Researcher: The target is a DUF192 domain-containing protein from Candidatus Giovannonibacteria.

Target sequence: MEAPLRTDEEIKSIHVNGKKISVRIADTAEERERGLTGITKIEGYDGMLFIFGNDDDVSFWNKETPLDLDLVWIKDKRVLGVDFLPSEPRNGLKIVPSPGAVDMVLELPRGRADELSIMSGALVSLPLELELK

Starting nanobody: QVQLQESGGGLVQPGGSLRLSCAASGSKKSVTIMGWYRQAPGKQREQVATIIDDDDTYYADSVKGRFTISRDNAKNTVYLQMNSLKPEDTAVYYCNALHQITSRFFGSSWGQGTQVTVSS

Structure prediction before any mutation:
């Protein structure tokens, strides 16, 4: 079972406060494990949306992460906040906890959340096929 | 679900010592990372000390050389030995336990916190 990144993974559109954002989806356990592994540059899409089966407090770490990333924390289709996940090679090991329970996380290249005016309270809209309810 | 219970907080004079304990119970999931965070009034929560796989420790610069994190896996308990306490260490201290979901992120459990007050 190879990584389903380039050949089988579709790019979907979501909206954050009306701004269209193209994402790859990590929705299964395997997809979440794979994430952006091996990706040194995000091209052809804006970022990756992790979808969890339930909402929990989570933490991300930057181990083996060569990219500087924005972490957009999402619960109930609203952005709770945006944090920075620095690359491990330049910054050493970092652990970034969520601000509370989340059901999705959007990873973007560093600075992209600010460019798209993504901030706490922003409304997240998913295409119908991704609606969980 | 991992349940975390902190103990050992209290009032102490500057220069004194306290030892915080955090007992983990409930979940059969492997907890790979444990640590302590603190939050003072009007400030954001900050990392204090983290222990990974019983042998890697990380400390905030403000506590290096004064605080020591340790873990007793037989008791599922993490400790924070706090020496040479300063008024600036006054905060609610929270225990945190991470269980791995993927190689990149963890499920996170938090204690309710224990107050440490260092007053002159």
């Amino acid at each position: 079972m190879e990584a389903p990144l380039r050949t089988d993974e579709e790019i979907k559109s979501i909206h954050v406060n009306g701004k269209k954002i193209s994402v790859r989806i990590a929705d299964t356990a395997e997809e979440r494990e794979r994430g952006l592994t091996g990706i040194t540059k995000i091209e052809g899409y804006d970022g990756m949306l992790f979808i969890f089966g339930n909402d929990d407090d989570v933490s991300f770490w930057n181990k083996e992460t060569p990219l500087d990333l924005d972490l957009v924390w999402i619960k109930d289709k609203r952005v709770l906040g945006v944090d920075f996940l620095p690359s491990e090679p330049r910054n050493g090991l970092k652990i970034v906890p969520s601000p509370g329970a989340v059901d999705m996380v959007l990873e973007l290249p560093r600075g992209r959340a600010d460019e798209l005016s993504i901030m706490s309270g922003a409304l997240v809209s998913l295409p119908l096929e991704l609606e969980l309810k | 679900q991992v349940q975390l219970q902190e103990s050992g907080g209290g009032l102490v004079q500057p220069g004194g010592s306290l030892r915080l304990s955090c007992a983990a119970s409930g979940s059969k999931k492997s907890v790979t990372i444990m640590g302590w965070y603190r939050q003072a009034p009007g400030k954001q929560r900050e990392q204090v000390a983290t222990i990974i796989d019983d042998d890697d420790t990380y400390y905030a610069d403000s506590v290096k050389g004064r605080f020591t994190i340790s873990r007793d896996n037989a008791k599922n308990t993490v400790y924070l030995q706090m020496n040479s306490l300063k008024p600036e260490d006054t905060a609610v201290y929270y225990c945190n336990a991470l269980h791995q979901i993927t190689s990149r992120f963890f499920g996170s459990s938090w204690g309710q916190g224990t107050q440490v007050t260092v007053s002159s």

Modeller: All structures and binding changes here are computed predictions, not laboratory measurements.

Researcher: The first trial combines Y58W, L98Y and S108R. The binder's Tyr58 rests on target Leu93, and Leu98 on target Ser59 and Ile95. Ser108 lies against target Asp57 and Val58, pairing backbones with the former. What happens?

Modeller: The predicted effect is strongly negative, so the starting nanobody remains the current lead. No reliable pose emerges to show new contacts. All three side chains grow, so crowding is possible, but no single mutation can be blamed.

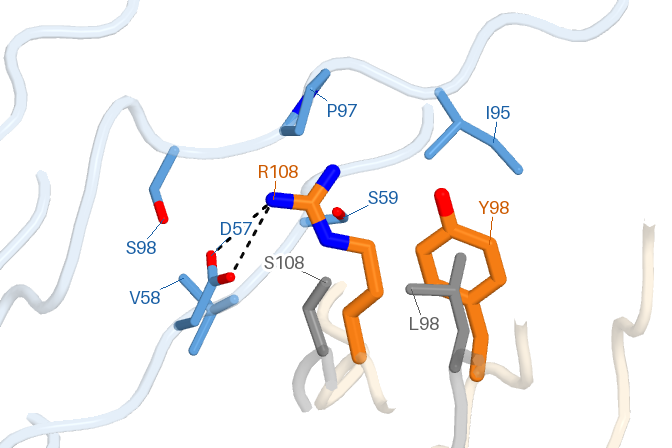
S108R and L98Y near target Asp57, Ser59 and Ile95, with old side chains gray, new ones orange and target residues blue. Each close-up shows one of several predicted models, with close polar atoms joined by dashes; the text goes by what most predictions agree on, which may be fewer bonds.

Researcher: What about I52T with R104H? Ile52 in CDR2 grazes target Trp61 and Leu93. Arg104 in CDR3 pairs backbones with target Trp61 and forms a salt bridge to target Glu107.

Modeller: The modelled interface deteriorates. Thr52 has no stable contact. His104 keeps the backbone pairing and hydrogen-bonds to target Glu33, Arg34 and Thr37, but these bonds probably cannot replace the lost salt bridge.

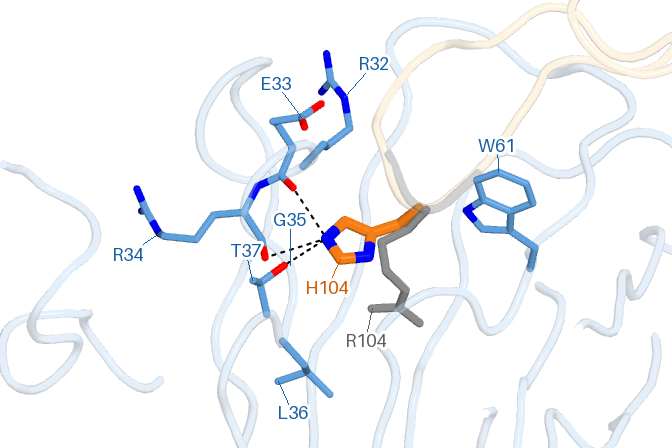
R104H with target Glu33, Arg34, Thr37 and Trp61.

Researcher: Next are T102S and G107S, both in CDR3. Thr102 sits against target Arg32 and Glu33, while Gly107 only brushes target Asp57.

Modeller: This pair is predicted to improve binding and enters the current lead. Ser102 still touches Glu33, Ser107 hydrogen-bonds to target Asp56, and binder Ser108 gains bonds to target Ser59. The added hydroxyl at 107 may help anchor this stretch, though the mutations are not tested separately.

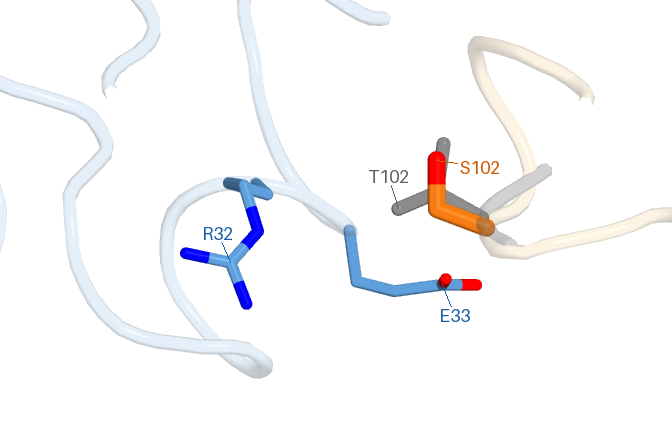
T102S beside target Arg32 and Glu33.

Researcher: How do Y58D and L98H fare? They replace the binder's ring on target Leu93 and its leucine on target Ser59 and Ile95.

Modeller: Their predicted effect is negative, and neither is kept. Asp58 forms a salt bridge with target Lys94, and His98 bonds to Ser59 while touching Ile95. However, binder Ser108 loses its bond to the Ser59 backbone, and framework Trp110 leaves target Asp57. The new polar contacts may not repay the cost of shedding water.

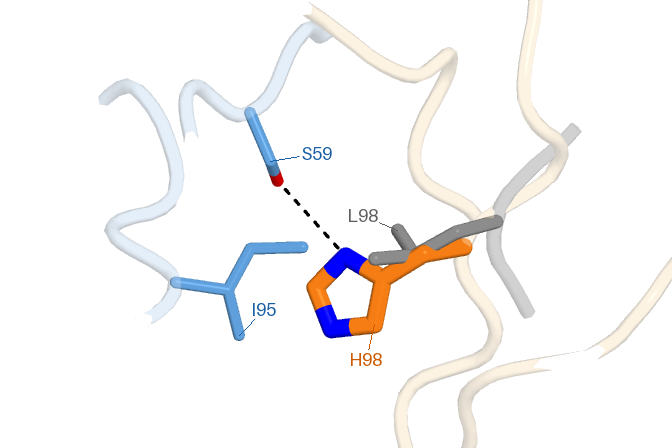
L98H beside target Ser59 and Ile95.

Researcher: And S103D with S108A? The binder's Ser103 hydrogen-bonds to target Glu33 and Trp61. Its Ser108 contacts target Asp57 and Val58 and bonds to Ser59.

Modeller: The modelled interface improves, making this the current lead. Ala108 gives up the Ser59 bonds but preserves the packing and backbone pairing. Asp103 keeps its backbone bond to Trp61, although it brings a negative charge close to Glu33. Those contacts hardly explain the gain. It might come from binder Arg104, which now also settles against target Arg34, Gly35 and Phe50.

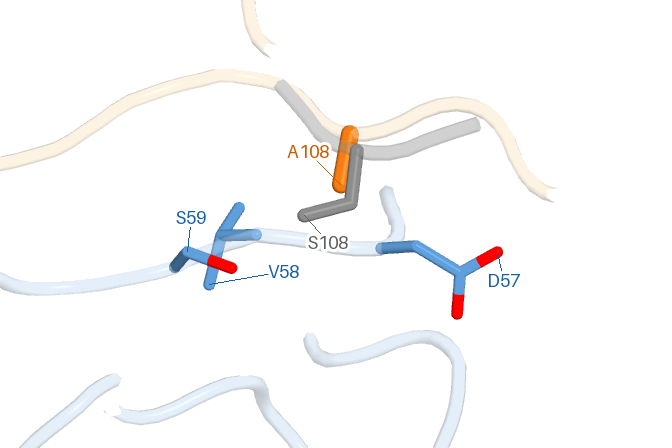
S108A alongside target Asp57, Val58 and Ser59.

Researcher: Now take I52Y, S102D and R104N. Binder Ile52 skims target Leu93, and Ser102 touches target Glu33 and bonds to the Arg32 backbone. Arg104, besides its packing, bonds to target Trp61, Thr65 and Glu107.

Modeller: Together they are predicted to impair binding severely. Tyr52 reaches target Leu93 and Ile95, and Asp102 forms a salt bridge with Arg32. Asn104 retains the backbone pairing but loses Thr65 and Glu107, which plausibly outweighs those additions.

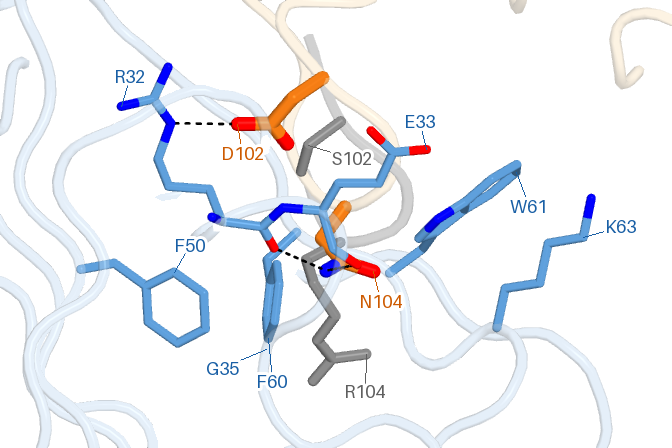
R104N and S102D among target Arg32, Glu33, Phe60 and Trp61.

Researcher: What of L98I, F105Y and F106M in CDR3? Leu98 touches target Ser59 and Ile95. Phe105 nestles among target Arg32, Phe50, Phe52 and Phe60, while Phe106 lies on target Trp61 and pairs backbones with Ser59.

Modeller: The modelled interface deteriorates sharply, and the current lead stands. The nanobody cannot be placed with confidence, so the cause is unresolved. Reshaping three packing residues at once may disturb the loop's fit.

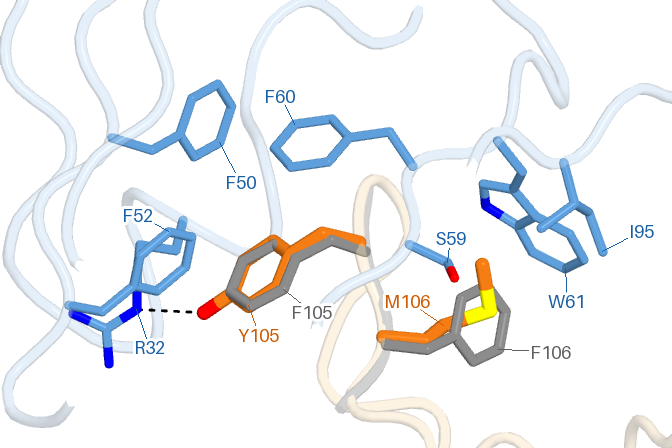
F105Y and F106M near target Phe50, Phe52, Phe60 and Trp61.

Researcher: Then comes Q100L with R104I. Binder Gln100 has only a glancing contact with target Trp61, whereas Arg104 reaches target Thr65 and Glu107.

Modeller: The predicted effect is negative, and large. Leu100 finds no lasting partner. Ile104 touches target Phe50 and still pairs backbones with Trp61, but its side chain offers neither charge nor hydrogen bonds. Hydrophobic packing alone seems insufficient here.

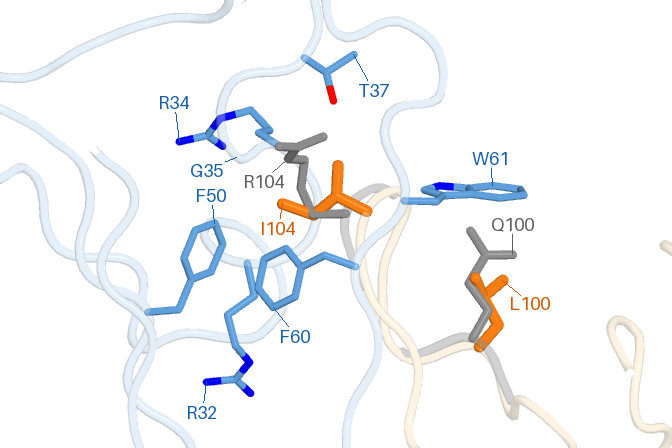
R104I and Q100L with target Arg34, Phe50 and Trp61.

Researcher: How about T50S, S102R and D103L? Thr50 in CDR2 just reaches target Ile95. Binder Ser102 bonds to the target's Arg32 backbone, and Asp103 sits by target Glu33.

Modeller: These are predicted to impair binding greatly. Ser50 changes little, and Leu103 still touches Glu33. Arg102 reaches target Ala29 but brings its positive charge near Arg32, while binder Arg104 loses its packing on target Arg34, Gly35 and Phe50. Both repulsion and a shifted loop could contribute.

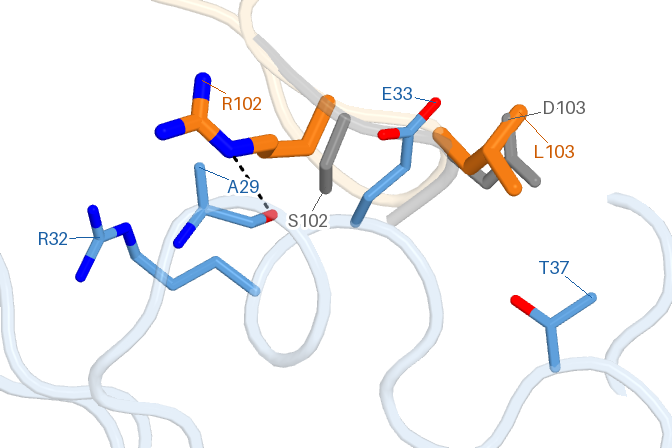
D103L and S102R near target Ala29, Arg32 and Glu33.

Researcher: What do R104K and F105I do? The binder's arginine bridges to target Glu107, and its phenylalanine meets target Arg32 and the phenylalanine cluster.

Modeller: The modelled interface deteriorates, so both are dropped. Lys104 keeps the links to target Thr65 and Glu107 but packs less widely. Ile105 stays in the cluster, exchanging Arg32 for target Val58. Side-chain shape apparently matters as well as charge and hydrophobicity.

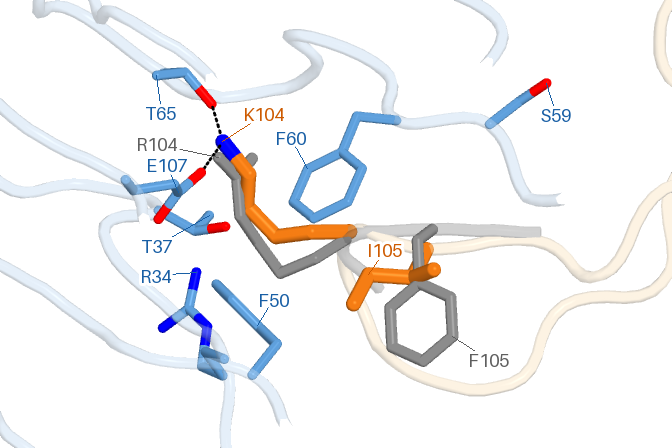
R104K and F105I with target Phe50, Phe60, Thr65 and Glu107.

Researcher: Another trial pairs I101E with F106K. Binder Ile101 lightly contacts target Glu33, and Phe106 leans on target Trp61.

Modeller: Here the predicted effect is strongly negative, with no dependable pose to inspect. Losing the aromatic partner for Trp61, or placing an acid near Glu33, might be responsible.

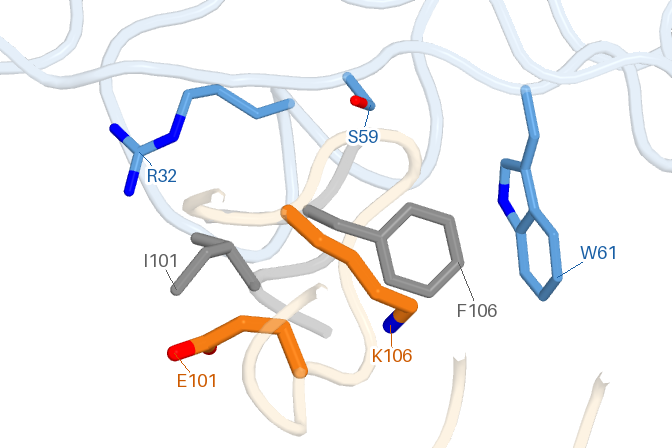
F106K and I101E near target Arg32, Ser59 and Trp61.

Researcher: And R104S with F106L? These replace the binder's side chains that reach target Glu107 and lie on target Trp61, respectively.

Modeller: The modelled interface deteriorates badly. Both backbone pairings survive, and Leu106 touches target Trp61 and Ile95. Ser104 bonds to target Thr37 but falls short of Thr65 and Glu107, and binder Ser107 loses target Asp56. The missing arginine is a likely cause, though the leucine may contribute.

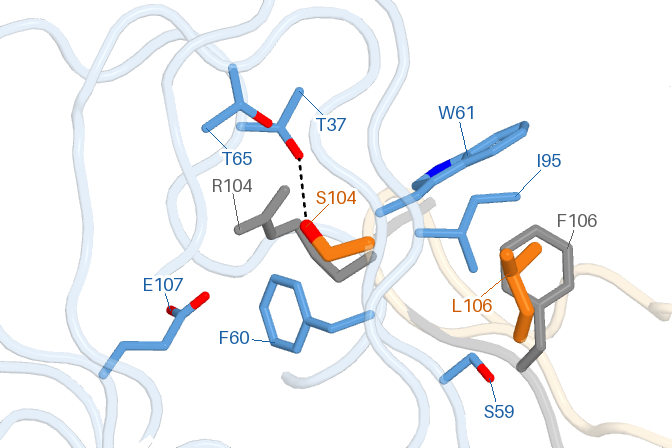
R104S and F106L among target Thr37, Trp61, Ile95 and Glu107.

Researcher: What happens with S102K and D103L? Both original binder residues touch target Glu33, and the serine also bonds to the target's Arg32 backbone.

Modeller: They are predicted to impair binding heavily, leaving the current lead unchanged. Lys102 touches Glu33 without the Arg32 bond, and Leu103 moves onto target Arg34 and Thr37. Binder Arg104 loses target Gly35 and a bond to Trp61. Again, a long basic residue followed by leucine seems to unsettle the neighbouring arginine.

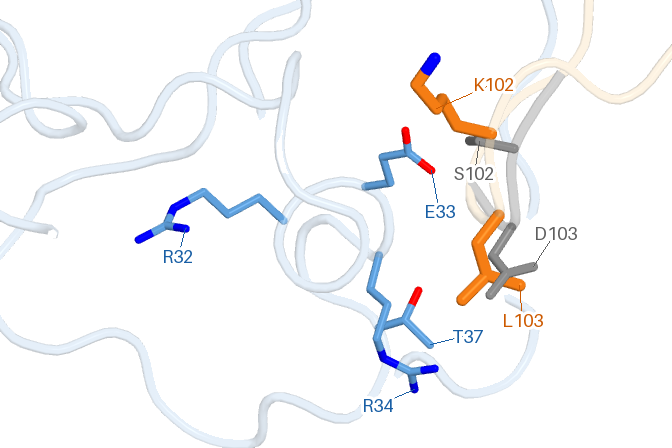
D103L and S102K beside target Arg32, Glu33, Arg34 and Thr37.

Researcher: Consider Y58M, D103S and F105Y. In the current lead, Tyr58 has no consistent contact, Asp103 lies near target Glu33, and Phe105 sits between target Arg32 and the phenylalanines.

Modeller: The predicted effect is positive, and this becomes the current lead. Met58 rests on target Leu93 and Ile95, although binder Leu98 leaves Ile95. Restoring Ser103 removes the like-charge pairing and bonds to the Glu33 backbone. Tyr105 hydrogen-bonds to Arg32 and trades target Phe50 for Val58. Any of these could help, and tyrosine at 105 is evidently tolerated despite its earlier trial.

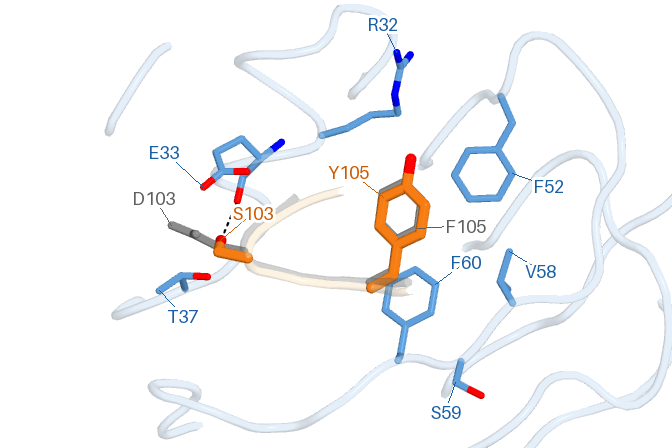
F105Y and D103S with target Arg32, Glu33, Phe52 and Phe60.

Researcher: What about S102H, R104D and F106Y? Binder Ser102 bonds to target Arg32, Arg104 to target Thr65 and Glu107, and Phe106 rests on target Trp61.

Modeller: The modelled interface deteriorates greatly. Tyr106 preserves the old contacts, but His102 shifts to the target's Glu33 backbone and Phe50, and binder Tyr105 loses Arg32. Asp104 bonds to target Gly35 and Thr37. Its reversed charge cannot pair with Glu107, probably a major cost.

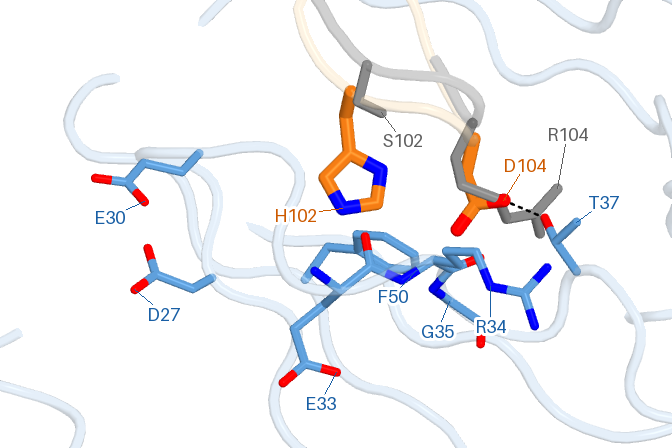
R104D and S102H near target Glu33, Gly35, Thr37 and Phe50.

Researcher: Which design is best overall?

Modeller: The current lead, carrying Y58M, T102S, F105Y, G107S and S108A, with position 103 back to serine. Its modelled interface is confident, and the mutations together are predicted to improve binding greatly over the start.

Final sequence: QVQLQESGGGLVQPGGSLRLSCAASGSKKSVTIMGWYRQAPGKQREQVATIIDDDDTMYADSVKGRFTISRDNAKNTVYLQMNSLKPEDTAVYYCNALHQISSRYFSASWGQGTQVTVSS

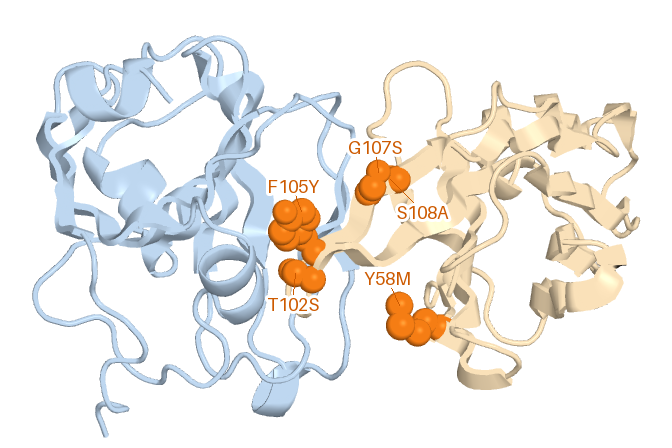
The whole final complex, with the target pale blue, the binder pale orange and side chains that differ from the start as orange spheres.

Researcher: So what does this target want from a binder?

Modeller: The predictions favor a CDR3 whose backbone at 104, 106 and 108 pairs with target Trp61, Ser59 and Asp57. They favor arginine at 104, combining packing with reach to target Thr65 and Glu107. Every replacement fares worse, though always alongside other mutations.

Aromatic rings at binder positions 105 and 106 appear to suit the target's phenylalanine cluster and Trp61, while methionine at 58 and leucine at 98 provide flanking packing. Small residues are preferred nearby: serine at 102, 103 and 107, and alanine at 108, with aspartate also tolerated at 103. The predictions disfavor combinations that put a long basic residue at 102 with leucine at 103, charges at 101 and 106, polar residues at 58 and 98, or extra bulk across 58, 98 and 108.